Mutating an antibody Fv against a Streptomyces DUF3077 protein

The target was a DUF3077 domain-containing protein from Streptomyces, possibly a single domain of it. Its binding site was mostly helical, with some loop residues, and mixed nonpolar side chains with polar and charged ones.

Target sequence: MSTDPTTLYDPLYAPETDASYALPLDMAIDAAREQLAESSTANIHDHQAMIRAAVHLDMRLRQLVAALDKEANR

The binder was an antibody Fv with a heavy chain (HC) and a light chain (LC), starting from: VH: EVQLVESGAEVKKPGASVKVSCKASGYDFTGYIMHWVRQAPGQRLEWMGWIMVLLDVQKYSQKFQDRVTITRDTSASTAYMELSSLRSEDTAIYYCARSPYNLGKHRNWELLLYIGYWGQGTLVTVSS VL: QSALTQPASVSGSPGQSITISCTGTSSDDGYILGVSWFQQHPGKAPKLMLYDVSKRPSGVSSRFSGSKSGNTASLTISGLQAEDEADYYCSSLTVNFRTVFGGGTKLTVL

The two are predicted to dock like this:
Amino acid sequence: MSTDPTTLYDPLYAPETDASYALPLDMAIDAAREQLAESSTANIHDHQAMIRAAVHLDMRLRQLVAALDKEANR
Amino acid sequence: EVQLVESGAEVKKPGASVKVSCKASGYDFTGYIMHWVRQAPGQRLEWMGWIMVLLDVQKYSQKFQDRVTITRDTSASTAYMELSSLRSEDTAIYYCARSPYNLGKHRNWELLLYIGYWGQGTLVTVSS
Amino acid sequence: QSALTQPASVSGSPGQSITISCTGTSSDDGYILGVSWFQQHPGKAPKLMLYDVSKRPSGVSSRFSGSKSGNTASLTISGLQAEDEADYYCSSLTVNFRTVFGGGTKLTVL
């Protein structure tokens, strides 16, 4: 049983701490392109390979959205 | 009570492999990320990789990615780190350490760095 | 060579405040995305003191505080005590969701 209270109540977006978590947009874009290239080689018939690709792409997409939100001052 | 209990010390020759285990108890093993971190005598901490236990998805340090494999057995609540092609500079204490696993909730990068529970460390000595 | 630079050592007297810095670079491996700080006494596993720059886990003294300005994070220990003598490591997340540790700082309490 998990008893760590801070992992269940973290805000999605905290403007006062945005600089700590958002990349400069150009870095986020470069990283996203790199992940797309890595994931493009995944065997679509390999179930675990597709899970790994989905997880890594999800993490990268969240990073990119955070950078875009920071640029748009959101 | 959260506990991470690692396997005993190992002595290996160069070129061999070592597999260190980390048995978790006191929490839902599949709900967390497990890290592996090593420390050579008198040296800094070096991160080797993490595993998302539920999904069996890993991220490895670039330094170790060609030689390290991190796995788990959910039925035994145990994570494993295997390091191959051992060299004398691989002599170190190897730690497992836990951080929260809730990346599907939102963008909680801080959770990957919340490395709050550590095993006792496993000394691996590589000598000829 | 670590992508996160810490001073090799710092010292202070009991009751004083000291600050340990952790400086990254603008490159992918040195760009600081959040910061955790770890205390390590000889022969022991590291202990998490701060995460997300300034947040304290349960059971960590309020004498430990953290901040970040630009690409430099800082750990401040106020009211220095003998038991604070230890090695301190900063850690950050790289662009690729890998973790990096600083080179460590030995704190001596005189």
């Amino acid at each position: 049983m998990s008893t760590d209270p801070t992992t269940l109540y973290d805000p999605l977006y905290a403007p006062e701490t945005d600089a700590s978590y958002a990349l400069p947009l150009d870095m986020a874009i470069d990283a996203a392109r790199e992940q797309l290239a890595e994931s493009s080689t995944a065997n679509i018939h390999d179930h675990q390979a597709m899970i790994r690709a989905a997880v890594h792409l999800d993490m990268r997409l969240r990073q990119l959205v955070a950078a875009l939100d920071k640029e748009a001052n959101r | 009570e959260v506990q991470l209990v690692e396997s005993g010390a190992e002595v290996k020759k160069p070129g061999a492999s070592v597999k260190v285990s980390c048995k978790a108890s006191g929490y839902d093993f599949t709900g967390y990320i497990m890290h592996w971190v090593r420390q050579a005598p008198g040296q800094r901490l070096e991160w080797m990789g993490w595993i998302m236990v539920l999904l069996d998805v890993q991220k490895y340090s670039q330094k170790f990615q060609d030689r390290v494999t991190i796995t788990r057995d959910t039925s035994a609540s145990t994570a494993y780190m295997e390091l191959s092609s051992l060299r004398s500079e691989d002599t170190a204490i190897y730690y497992c350490a836990r951080s929260p696993y809730n990346l599907g909730k939102h963008r909680n990068w801080e959770l990957l760095l919340y490395i709050g529970y550590w095993g006792q460390g496993t000394l691996v000595t590589v000598s000829s | 060579q670590s992508a996160l630079t810490q001073p090799a050592s710092v010292s202070g007297s009991p009751g004083q405040s000291i600050t340990i810095s952790c400086t990254g670079t603008s490159s992918d491996d040195g760009y600081i995305l959040g910061v955790s700080w770890f205390q390590q006494h000889p022969g022991k596993a590291p202990k998490l003191m701060l995460y997300d720059v300034s947040k304290r886990p349960s059971g960590v003294s309020s004498r430990f505080s953290g901040s970040k300005s630009g690409n430099t994070a800082s750990l401040t220990i106020s009211g220095l005590q003998a038991e604070d003598e230890a090695d301190y490591y900063c850690s950050s997340l790289t662009v690729n969701f890998r973790t990096v540790f600083g080179g460590g700082t030995k704190l001596t309490v005189l």

All structures and binding outcomes here were computed, and none was measured. Residues are numbered sequentially along each chain, not by an antibody scheme. Binder residues carry HC or LC, and unlabelled residues belong to the target.

In the starting model, the HC CDR2 loop lay along the helix from Gln48 to Met59, while HC CDR3 reached Tyr21, Arg62 and Gln63. LC CDR1 covered Tyr21, Leu23, Pro24 and Met27, and LC CDR3 met Leu23, Met59, Arg60 and Gln63. Each mutant was built on the running best, initially this design, and compared with it.

Predicted affinity after HC P100D and LC I32V was essentially unchanged. HC Pro100 had only grazed Asp4, as LC Ile32 had Ser20, and neither replacement found a steady partner. A backbone hydrogen bond between HC Leu103 and Arg62 also disappeared without evident cost. The starting design was retained.

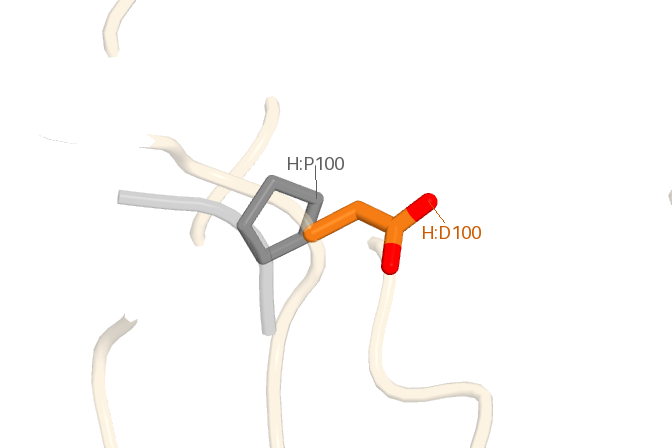
HC P100D, with the old side chain in gray and the new in orange; target residues, blue in other close-ups, are too distant to appear. Dashes in these pictures mark polar contacts in a single prediction; a bond that most other predictions lack is treated as absent in the text.

The HC G104Y and HC G116D mutant was predicted to bind better and became the running best. HC Gly104 had brushed Arg62, whereas the tyrosine lightly touched Tyr9 and Asp10. HC position 116 had no steady contact before or after, and the bond from HC Leu103 to Arg62 was again lost. Replacing glycines can restrict a loop's flexibility, which may have helped, but the contacts themselves did not explain the gain.

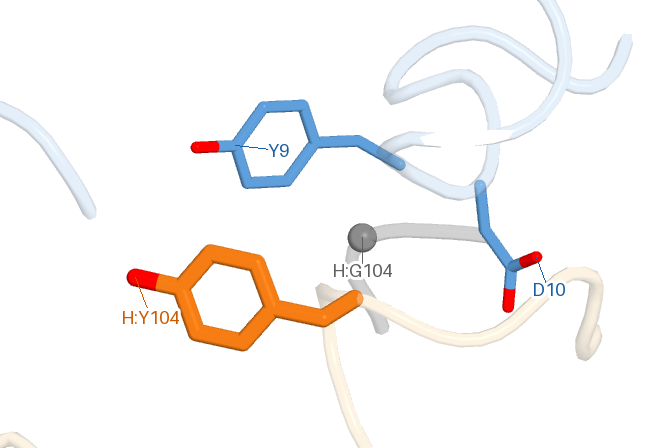
HC G104Y beside target Tyr9 and Asp10.

Per the model, binding after HC D56Y and HC W109I moved neither up nor down, and the pair was set aside. HC Tyr56 kept the aspartate's backbone hydrogen bond to Gln48 and added packing against that residue. HC Trp109 had by now only glancing contacts with Thr17, Asp18, Met59 and Arg62, and the isoleucine merely skimmed Asp18. Removing so loosely seated a ring may have cost little.

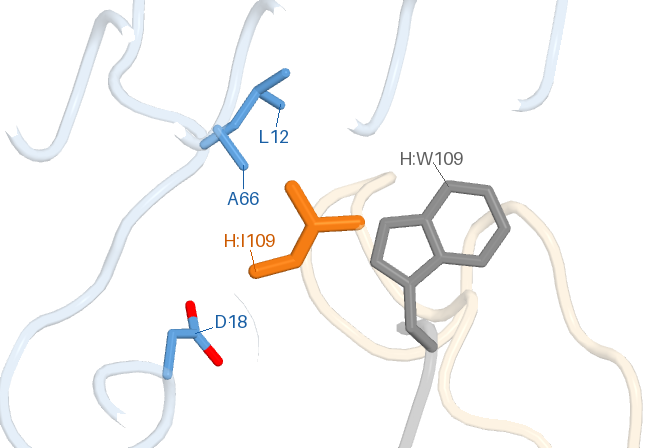
HC W109I with target Leu12, Asp18 and Ala66.

Modelled binding with LC L33I and LC R98K improved, and both mutations were carried forward. LC Ile33 rested against Tyr21 and Leu23 as the leucine had, while neither residue at LC position 98 held a steady contact. Elsewhere, HC Val57 lost its packing against Ile51. Isoleucine branches closer to the backbone and might have fitted the nonpolar patch more snugly, but no new contact showed which mutation mattered.

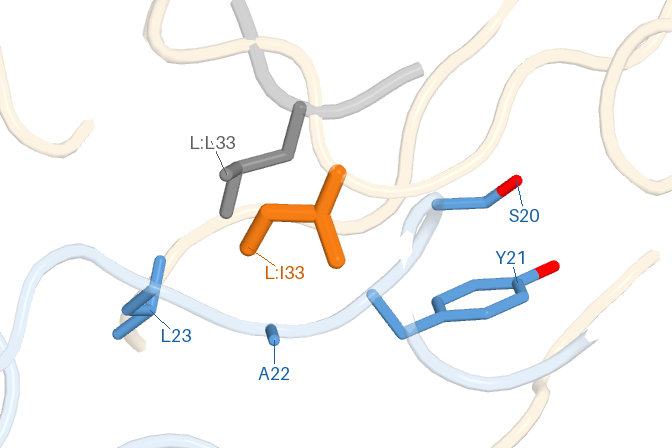
LC L33I with target Ser20, Tyr21, Ala22 and Leu23.

The mutant carrying HC W109F and HC E110L gave parity in predicted affinity and was not kept. HC Phe109 settled against Met59 and Arg62, where the tryptophan had only grazed Arg62. HC Leu110, however, gave up the glutamate's packing on Tyr21 for a faint touch on Met59. HC Arg107 gained a salt bridge to Asp10, and HC Val57 replaced HC Leu55 against Ile51. These gains and losses may have cancelled.

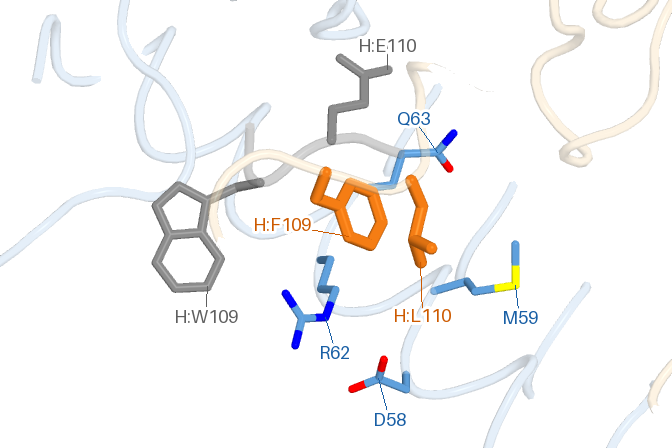
HC W109F and HC E110L with target Asp58, Met59, Arg62 and Gln63.

Computed affinity after HC L55I and HC R107S was reduced, so both were discarded. HC Ile55 preserved the backbone hydrogen bond to Gln48 but leaned on Val55 instead of Ile51. HC Arg107 had lain loosely near Asp10, Ala14 and Asp18, whereas the serine just reached Arg62. The binder shifted, bringing HC Met52 onto Met59 and HC Asn108 onto Thr17 while parting LC Asp52 from Tyr21. Removing a positive charge near acidic residues was one plausible cause.

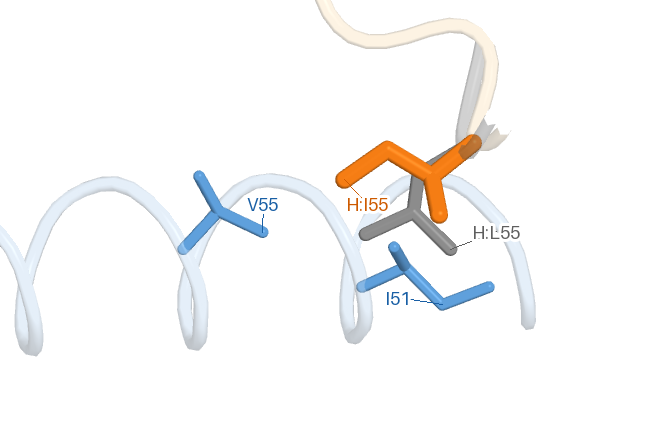
HC L55I beside target Ile51 and Val55.

The HC L103E and LC V95F mutant was expected to bind worse and was dropped. HC Glu103 lost the leucine's backbone hydrogen bond to Arg62, though earlier mutants had tolerated that loss. LC Phe95 kept the valine's backbone bonds to Arg60 and Gln63 and its packing on Leu23, but exchanged Met27 for Ala31. An unfavorable approach of LC Asp28 to Glu34 also vanished. Either the ring's bulk or the glutamate's charge could have outweighed that relief.

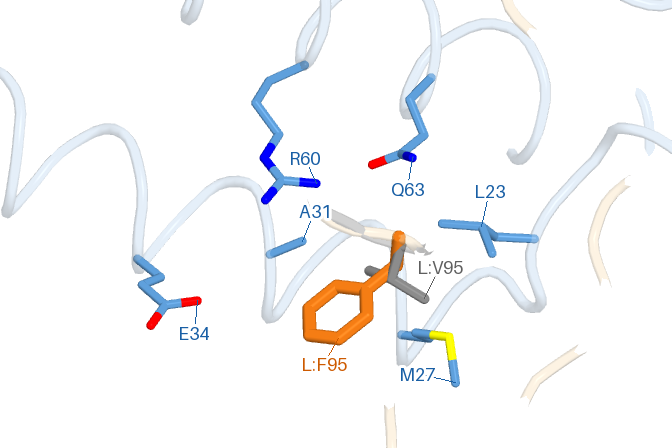
LC V95F among target Leu23, Met27, Ala31, Glu34, Arg60 and Gln63.

In the model, binding after HC W109F and LC F97P fell far below that of the running best. LC Phe97 had lain against Met59, Arg60 and Gln63, but proline scarcely reached Met59 and Arg60. Closer packing of HC Phe109 on Arg62 did not compensate, nor did new hydrogen bonds from HC Gln58 to His56 and LC Asn96 to Glu34. Because HC W109F had been tolerated in another pairing, suspicion fell on the proline, which removed a broad aromatic surface and constrained the backbone.

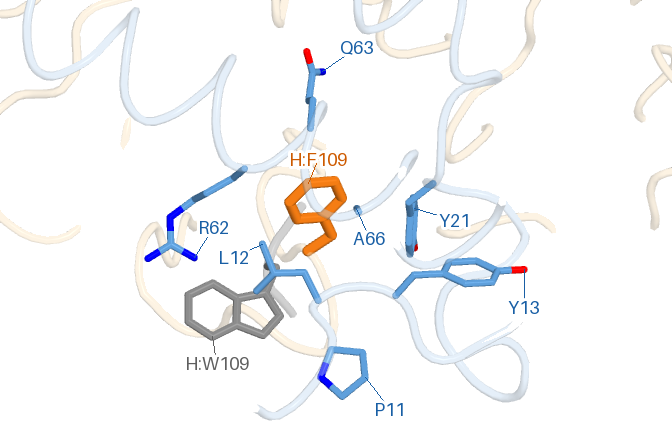
HC W109F with target residues including Leu12, Tyr21, Arg62 and Gln63.

Predicted binding with HC H106R, HC L111I and LC G34L held level, leaving the running best in place. HC position 106 remained without a steady partner. HC Ile111 traded a slight touch on Tyr21 for packing against Met59 and Arg62, and LC Leu34 pressed on Tyr21, which the glycine had only skirted. The binder also shifted, and LC Asp52 left Tyr21, so the added nonpolar contact may have been offset by the rearrangement.

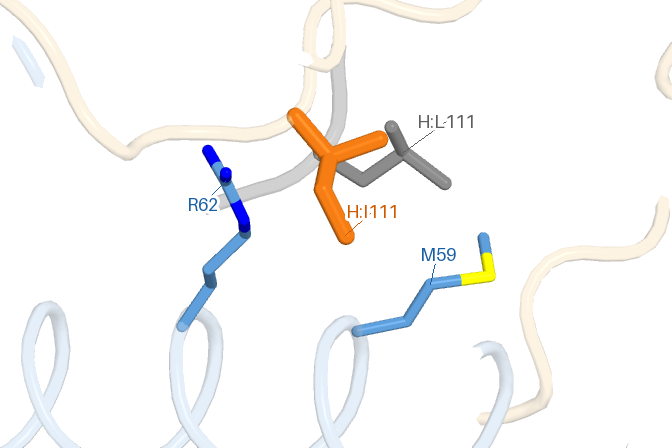
HC L111I beside target Met59 and Arg62.

Combining HC N102E with LC D28F yielded about the same predicted affinity, and neither was adopted. HC position 102 made no lasting contact in either form. LC Asp28 had sat close to the similarly charged Glu34, whereas the phenylalanine lay against Met27, Asp30 and Ala31. Elsewhere, HC Gln58 gained a backbone bond to His56 and HC Leu55 left Ile51. Exchanging repulsion for packing would ordinarily help, and the contacts did not reveal why no gain followed.

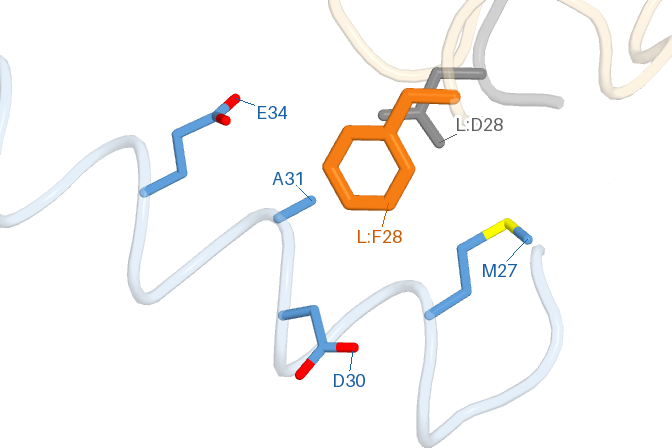
LC D28F with target Met27, Asp30, Ala31 and Glu34.

Affinity after HC W109D and LC F97L was predicted to be lower, and the running best stood. HC Asp109 lost the tryptophan's faint contact with Arg62. LC Leu97 still covered Met59 and Arg60 but no longer Gln63, and hydrogen bonds from LC Val95 to Gln63 and LC Asn96 to Arg60 disappeared. New contacts, including a hydrogen bond from HC His106 to Arg62, did not make up the difference. This suggested that the ring of LC Phe97 helped seat its whole loop, although the aspartate could have shared the blame.

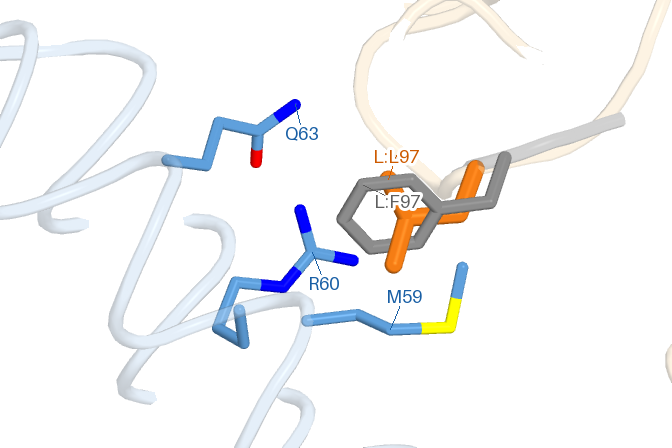
LC F97L with target Met59, Arg60 and Gln63.

The HC L55R and LC L93T mutant bound worse in the prediction and was rejected. HC Arg55 lay against Val55, losing both the leucine's packing on Ile51 and its backbone hydrogen bond to Gln48. LC position 93 had no steady contact either way. HC Leu111 gained Gln63, while LC Asp52 lost Tyr21. A long, charged side chain may have suited this nonpolar stretch of helix poorly, though an indirect effect of the threonine remained possible.

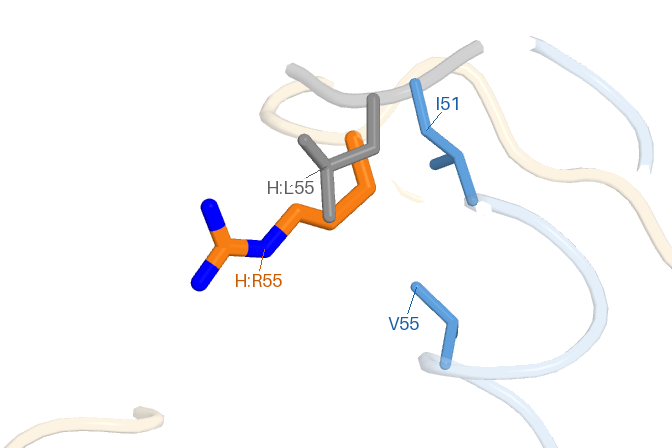
HC L55R beside target Ile51 and Val55.

Per the model, binding after LC Y31F and LC F97P moved sharply downward, and the mutant was discarded. LC Phe31 preserved the tyrosine's packing on Leu23, Pro24 and Met27, so those contacts did not need the hydroxyl. LC Pro97 retained Met59 but lost Arg60 and Gln63, the binder shifted, and LC Val95 came away from Met27. A large loss with a different partner mutation strengthened the case against the proline.

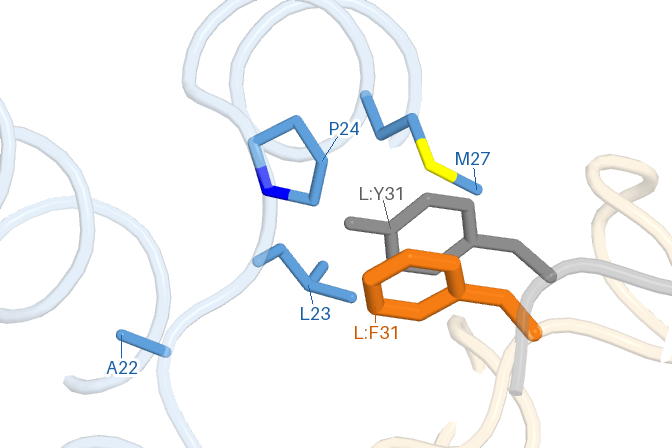
LC Y31F with target Ala22, Leu23, Pro24 and Met27.

Computed binding with HC L103V and LC V95I held steady, so the running best stayed. HC Val103 lost the backbone bond to Arg62 and only brushed that residue and Asp58. LC Ile95 reproduced the valine's packing on Leu23 and Met27 and its backbone bonds to Arg60 and Gln63. Unlike the earlier phenylalanine, it preserved the Met27 contact, consistent with a site suited to compact, branched side chains.

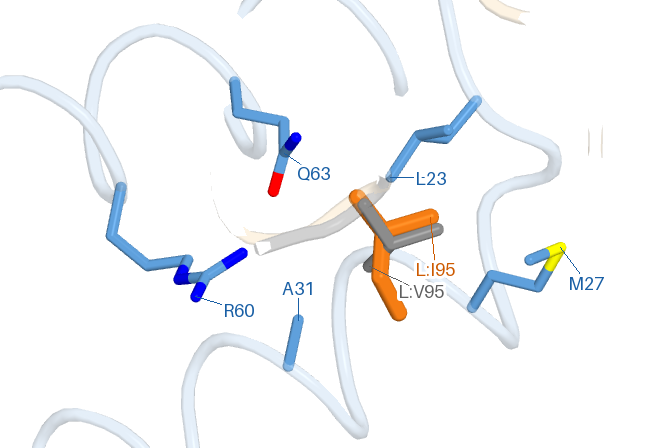
LC V95I among target Leu23, Met27, Ala31, Arg60 and Gln63.

The mutant with HC Y104D and LC I33T matched the running best in predicted affinity and did not replace it. HC Asp104 lost the light touch that the tyrosine now made on Arg62. LC Thr33 kept Tyr21 but relinquished Leu23. Threonine shares isoleucine's branching near the backbone, and that shape may have sufficed despite its smaller size and polar hydroxyl.

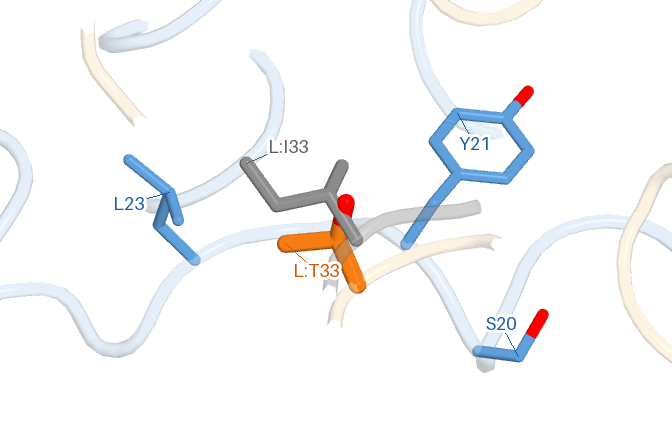
LC I33T with target Ser20, Tyr21 and Leu23.

Modelled affinity after HC Y104V and HC L111F was about the same, and the pair was left behind. HC Tyr104 had made only marginal contact with Arg62, as had HC Leu111 with Tyr21, and neither replacement engaged the target steadily. HC Leu55 again lost Ile51 without apparent penalty. Both mutated positions seemed peripheral in this arrangement of the loop.

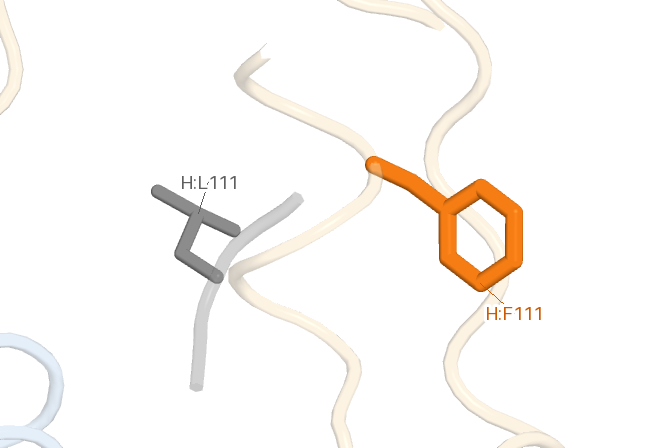
HC L111F, with no target residue near enough to be drawn.

The HC L103P, HC E110A and LC L93A mutant was predicted to bind better and became the running best. HC Pro103 exchanged the backbone bond to Arg62 for packing on Met59. HC Ala110 gave up the glutamate's contact with Tyr21, and LC position 93 still had no steady partner. The binder shifted, separating HC Leu55 from Ile51 and LC Asp52 from Tyr21. In return, HC Asp56 formed a salt bridge and a backbone hydrogen bond with Arg52, which also bonded to HC Gln58. A stiffer loop and smaller side chains may have allowed this reseating, but no single mutation could be credited.

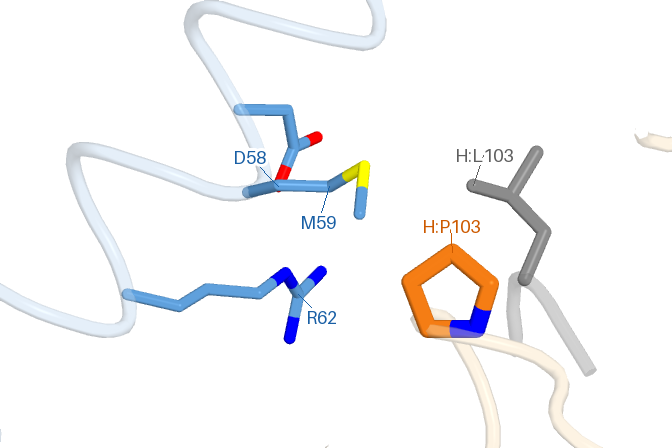
HC L103P with target Asp58, Met59 and Arg62.

This mutant was the best overall, with a confidently modelled interface and far better predicted binding than the start. It carried HC L103P, G104Y, E110A and G116D, together with LC L33I, L93A and R98K.

Final sequence: VH: EVQLVESGAEVKKPGASVKVSCKASGYDFTGYIMHWVRQAPGQRLEWMGWIMVLLDVQKYSQKFQDRVTITRDTSASTAYMELSSLRSEDTAIYYCARSPYNPYKHRNWALLLYIDYWGQGTLVTVSS VL: QSALTQPASVSGSPGQSITISCTGTSSDDGYIIGVSWFQQHPGKAPKLMLYDVSKRPSGVSSRFSGSKSGNTASLTISGLQAEDEADYYCSSATVNFKTVFGGGTKLTVL

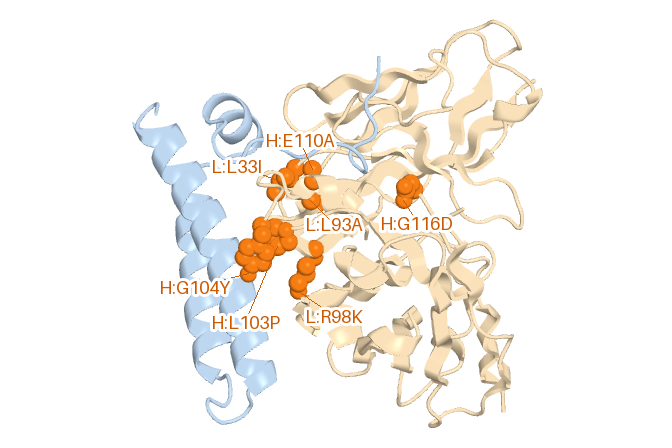
The final complex, with the target in pale blue, the binder in pale orange and side chains that differ from the start as orange spheres.

Taken together, the predictions favored nonpolar cover for the surface around Leu23, Met27 and Met59, bordered by hydrogen bonds. The clearest preference was for phenylalanine at LC position 97, spanning Met59, Arg60 and Gln63. Beside it, valine or isoleucine suited LC position 95, and LC Asn96 supplied a hydrogen bond to Arg60. An aromatic ring at LC position 31 covered Leu23, Pro24 and Met27, with a branched residue nearby at LC position 33.

On the heavy chain, the favored design surrounded Met59 with HC Trp50, HC Tyr101 and HC Pro103, laid HC Met52 and HC Val57 against Val55, and met Arg52 with the acidic HC Asp56 and polar HC Gln58. HC Arg107 paired with Asp18, while HC Trp109 lay against Tyr21, Leu23 and Gln63, although HC CDR3 contacts varied considerably between models.

The predictions argued most strongly against proline at LC position 97. With less certainty, since mutations came in combination, they also disfavored leucine there, a bulky ring at LC position 95, isoleucine or arginine at HC position 55, serine at HC position 107, and acidic residues at HC positions 103 and 109. Extra packing alone often left predicted binding unchanged, so a new contact counted for little unless the interface as a whole benefited.